How does an antibody grip a surface that is oily in one place and charged in the next? On the UPF0173 metal-dependent hydrolase Caur_2542 from Chloroflexus aurantiacus, aromatic rings and prolines, mostly in loops, share a site with aspartates and basic residues. Burying nonpolar groups is usually favorable, but taking water from a charge has a cost that polar partners must repay.

The target sequence: MATLGRNVTITLIGHGTFHLTTPEGRNILIDAWVDGNPVCPEPWKARVRENLAAIFVTHGHFDHIADLVDLARETGATVVCQYDMVPYLEGEGIPAAQLVGFNKGGTVTVADVRATMTTAHHSSTIYENGQIINLGTAAGYVLRFSNGFTVYHTGDTCVTMDMQIIGELYRPDLVILPIGDHFTMDPRQAAYALKLIGAKYAIPEHYGTFPILTGTPEALIEHCREFGVTTEVIALKPGESVS

The starting antibody Fv: VH: EVQLVQSGAEVKKPGESLRISCKGSGYSFTSYYMHWVRQAPGQGLEWMGGINPSGGYTGYNQKFQGRVTISADKSISTAYLQWSSLKASDTAMYYCARLGYDFRGPFYFDYWGQGTLVTVSS VL: AIQLTQSPSSLSASVGDRVTITCSATQSVKWMHWYLQKPGQSPQLLIYLGSNRASGVPDRFSGSGSGTDFTLKISRVEAEDVGVYYCMQAFRYPYTFGQGTKVEIK

Every structure and binding outcome here is a computational prediction, not a measurement. Numbering is sequential along each chain. Antibody residues are marked heavy or light, and all others belong to the target. Each candidate is built on the current lead, initially the starting Fv, and compared with it.

Combining heavy Y57S, heavy P106V and light F91W is expected to weaken binding greatly. Beforehand, heavy Tyr57 in CDR-H2 rests on Val39, heavy Pro106 in CDR-H3 grazes Phe62, and light Phe91 in CDR-L3 lies against Ala66. The mutant cannot be placed reliably on the target, and no single mutation can be blamed.

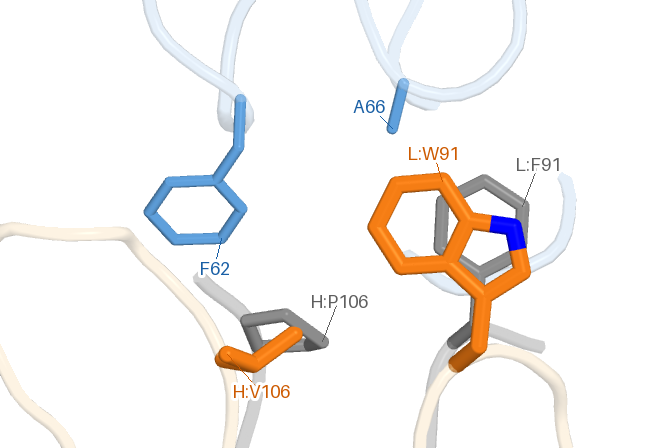
Light F91W and heavy P106V near Phe62 and Ala66, with old side chains gray, new ones orange and target residues blue. The close-ups each come from a single predicted structure, whose polar contacts are dashed; only those that persist from model to model count as bonds in the text.

The heavy N52W change hurts predicted binding badly. Heavy Asn52, in CDR-H2, hydrogen-bonds to the backbone of Gly208. The tryptophan version yields no trustworthy complex, plausibly because a bulky indole cannot fit where a small amide approaches the target's main chain.

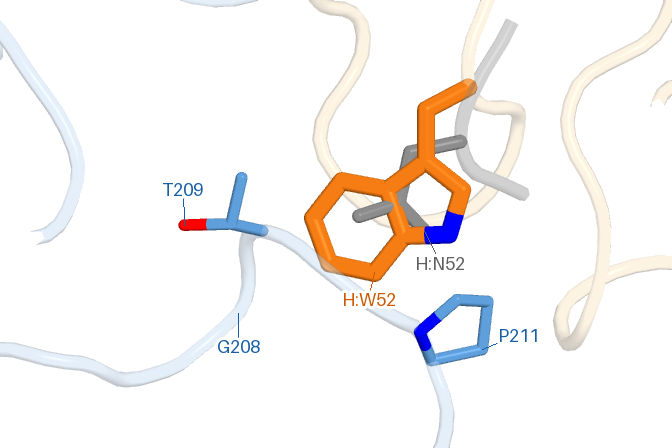
Heavy N52W beside Gly208, Thr209 and Pro211.

With heavy F107M and light K30S, the antibody is predicted to bind far less strongly. Heavy Phe107 in CDR-H3 nestles among Trp33, Pro38 and Phe210, while light Lys30 in CDR-L1 forms salt bridges with Glu92 and Glu128. The mutant's placement is uncertain, and losing either the ring or the charge could be responsible.

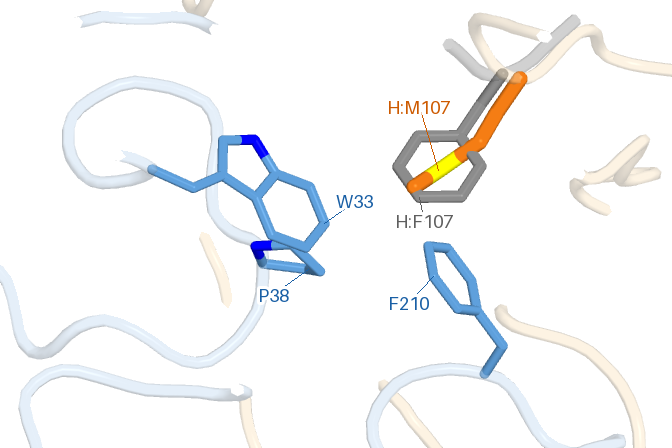
Heavy F107M with Trp33, Pro38 and Phe210.

Heavy Y57S with heavy P106W is expected to weaken binding, though with some doubt. The serine gives up Val39, and the tryptophan leans on Phe210 where proline grazed Phe62. Some contacts form elsewhere, but heavy Tyr33 leaves Pro38. Removing proline's backbone constraint may unsettle CDR-H3. The starting Fv remains the current lead.

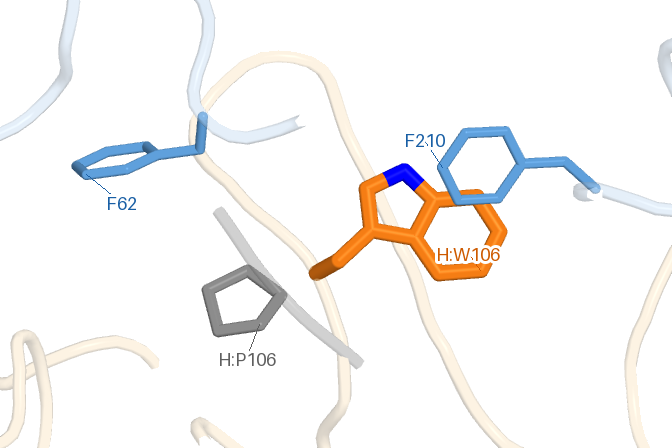
Heavy P106W with Phe62 and Phe210.

Pairing heavy Y57S with heavy F103W helps predicted binding slightly. The serine again has no lasting contact. In CDR-H3, heavy Phe103 only brushes Phe62, whereas tryptophan lies against Tyr127 and Ile132. That nonpolar burial may outweigh the loss of light Lys30's bridge to Glu92 and light Trp31's hydrogen bond to Tyr127. This candidate becomes the current lead.

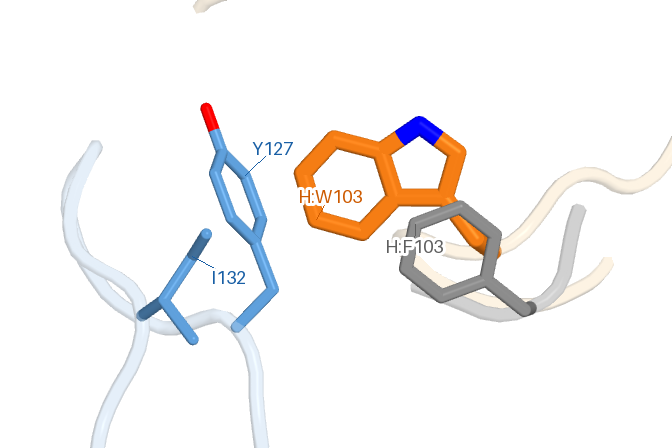
Heavy F103W with Tyr127 and Ile132.

If the current lead takes heavy G59K, heavy W103F and light F91W, it is predicted to bind far more strongly. Heavy Lys59 in CDR-H2, like the glycine before it, finds no steady partner, and the restored heavy Phe103 keeps Tyr127 and Ile132. Where light Phe91 offered a backbone hydrogen bond to Gly36, tryptophan spreads across Asp35, Gly36, Ala66 and Asp67. Neighboring light Arg92 gains a salt bridge to Glu42, although it also nears the positive Lys45.

A broad indole with a polar NH plausibly suits this partly polar patch, but its effect is not isolated. All three mutations carry forward. Since heavy Y57S and light F91W coexist here, suspicion for the first candidate's result shifts toward heavy P106V.

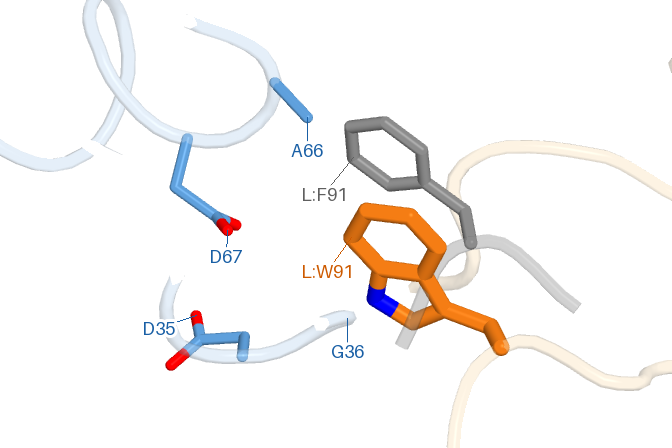
Light F91W with Asp35, Gly36, Ala66 and Asp67.

Heavy S28T with heavy S54Y is expected to leave binding about as it is. Neither serine nor threonine at heavy 28, in CDR-H1, engages the target. Heavy Ser54 in CDR-H2 skims Pro211 and Thr214, and tyrosine settles onto Thr214. A fuller contact need not bring a net gain, and neither mutation is kept.

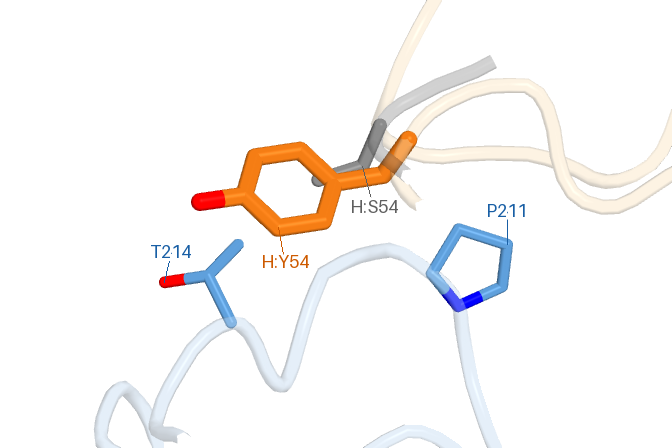
Heavy S54Y with Pro211 and Thr214.

The heavy S31D change hurts modelled binding. Both serine and aspartate at this CDR-H1 position touch Ile212, while light Trp91 loses its contact with Asp35. The likely cost is a carboxylate partly stripped of water beside a hydrocarbon side chain that cannot compensate.

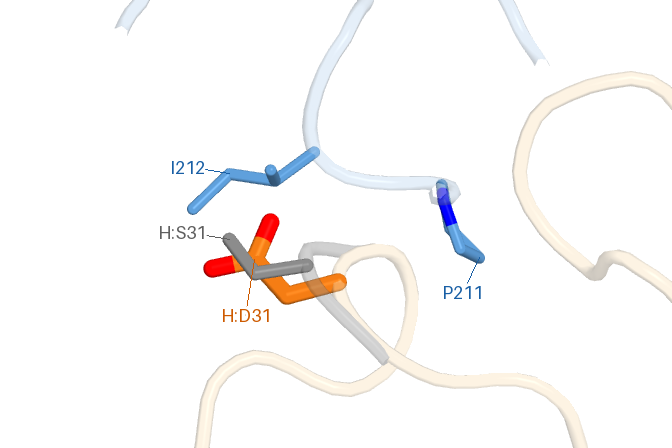
Heavy S31D beside Pro211 and Ile212.

Given heavy S31D, S54K and K59G together, the antibody is predicted to bind far less strongly. In the current lead, heavy Ser31 touches Ile212, heavy Ser54 skims Pro211 and Thr214, and heavy Lys59 has no fixed partner. No dependable complex emerges for the mutant. Placing two charges beside this uncharged loop may be costly, but there are no new contacts to confirm it.

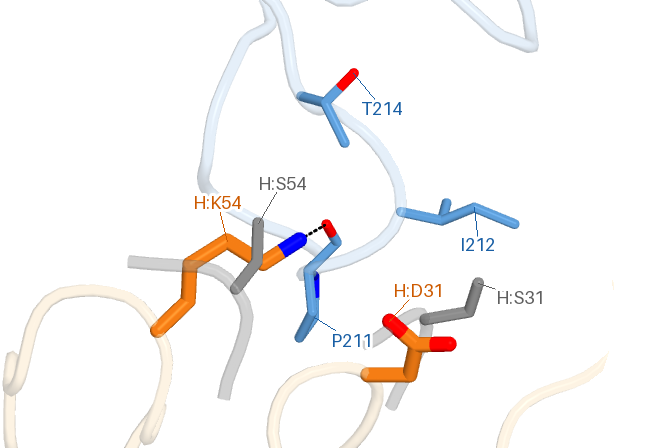
Heavy S54K and S31D with Pro211, Ile212 and Thr214.

Light S28K is expected to improve binding slightly. The serine, in CDR-L1, makes no stable contact, but the longer lysine reaches Asp70 and forms a salt bridge. A modest gain is reasonable for an ion pair that probably competes with water. This candidate becomes the current lead.

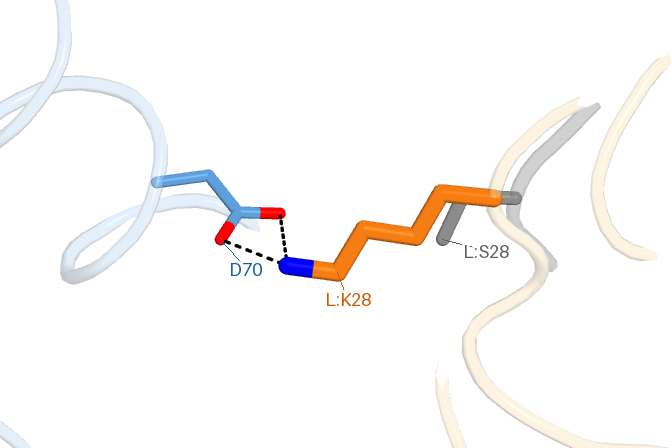
Light S28K with Asp70.

The combination of heavy S31D, heavy K59G and light K30S hurts predicted binding severely. Heavy Asp31 still meets Ile212, and heavy 59 stays unengaged. Light Lys30, which by now lies against Ala66 and hydrogen-bonds to its backbone, loses both interactions on becoming serine. Light Trp91 also slips from Asp35 and Gly36, suggesting that this lysine helps seat the light chain.

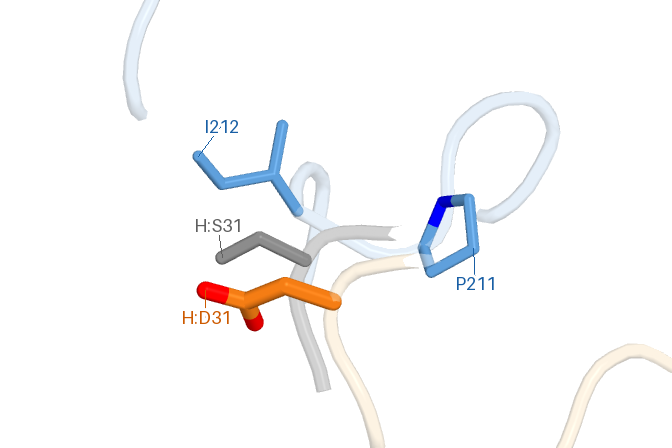
Heavy S31D with Pro211 and Ile212.

If the current lead receives light S55T, it is predicted to bind about as strongly. Neither side chain at this CDR-L2 position holds onto the target, so the added methyl group probably matters little. Heavy Tyr33 picks up packing against Thr209, but the mutation is not retained.

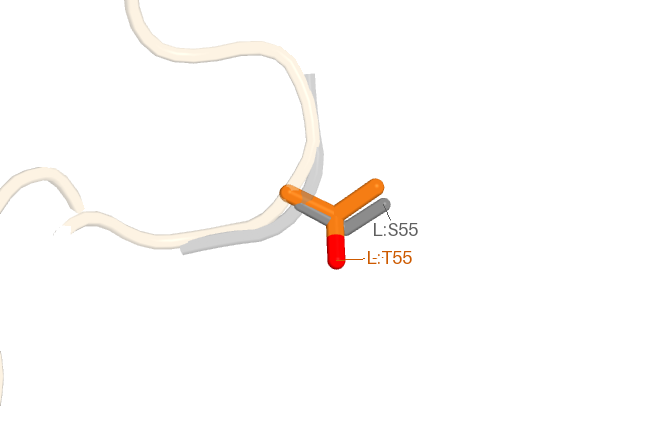
Light S55T, with no target residue close enough to draw.

Heavy S31D with heavy K59G is expected to weaken binding. Aspartate again replaces serine against Ile212, and neither residue at heavy 59 has a steady contact. The loss resembles that from heavy S31D alone and is milder than when light K30S is included, which argues that light Lys30 matters in its own right.

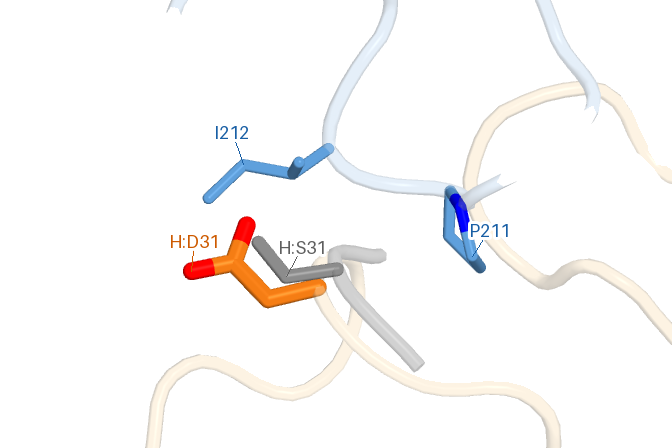
Heavy S31D near Pro211 and Ile212.

Making heavy S31D, heavy K59Y and light S55T together hurts computed binding. Heavy Tyr59 just reaches Val39, where lysine had no partner, and light Thr55 remains unengaged. Heavy Asp31 against Ile212 is again the likeliest cause, and the current lead stands.

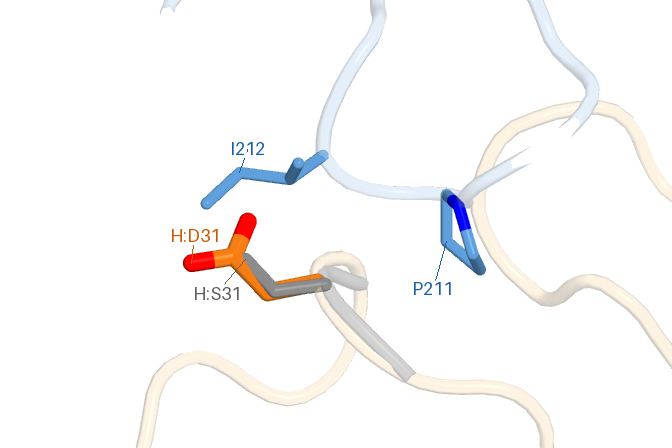
Heavy S31D alongside Pro211 and Ile212.

The best design overall carries heavy Y57S, heavy G59K, light S28K and light F91W, and is predicted to bind far more strongly than the starting Fv.

Its sequence: VH: EVQLVQSGAEVKKPGESLRISCKGSGYSFTSYYMHWVRQAPGQGLEWMGGINPSGGSTKYNQKFQGRVTISADKSISTAYLQWSSLKASDTAMYYCARLGYDFRGPFYFDYWGQGTLVTVSS VL: AIQLTQSPSSLSASVGDRVTITCSATQKVKWMHWYLQKPGQSPQLLIYLGSNRASGVPDRFSGSGSGTDFTLKISRVEAEDVGVYYCMQAWRYPYTFGQGTKVEIK

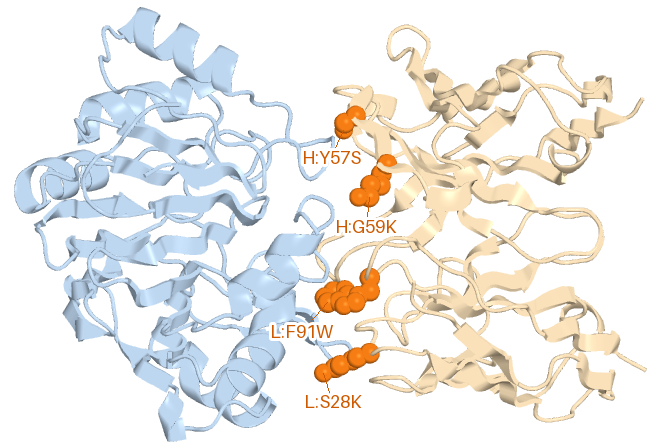
The final complex, with the target pale blue, the antibody pale orange and side chains that differ from the start as orange spheres.

On the nonpolar part of this site, the predictions favor rings from CDR-H3: heavy Tyr101 and heavy Phe107 on Phe210, the latter also on Pro38, heavy Pro106 on Phe62, and an aromatic residue at heavy 103 on Tyr127. Along the loop from Thr209 to Ile212, they favor neutral residues, with heavy Tyr33 bonding to the backbone and compact side chains at heavy 31 and 52.

On the acidic part, they favor light Lys28 paired with Asp70, light Arg92 with Asp35, and light Lys30 at the backbone of Ala66. Light Trp91 covers the patch from Asp35 to Asp67, though its predicted benefit is seen only alongside other mutations, including heavy G59K, whose role the contacts do not explain. The predictions disfavor aspartate at heavy 31, tryptophan at heavy 52 and serine at light 30, and, more tentatively, replacing heavy Pro106 or heavy Phe107 or putting lysine at heavy 54.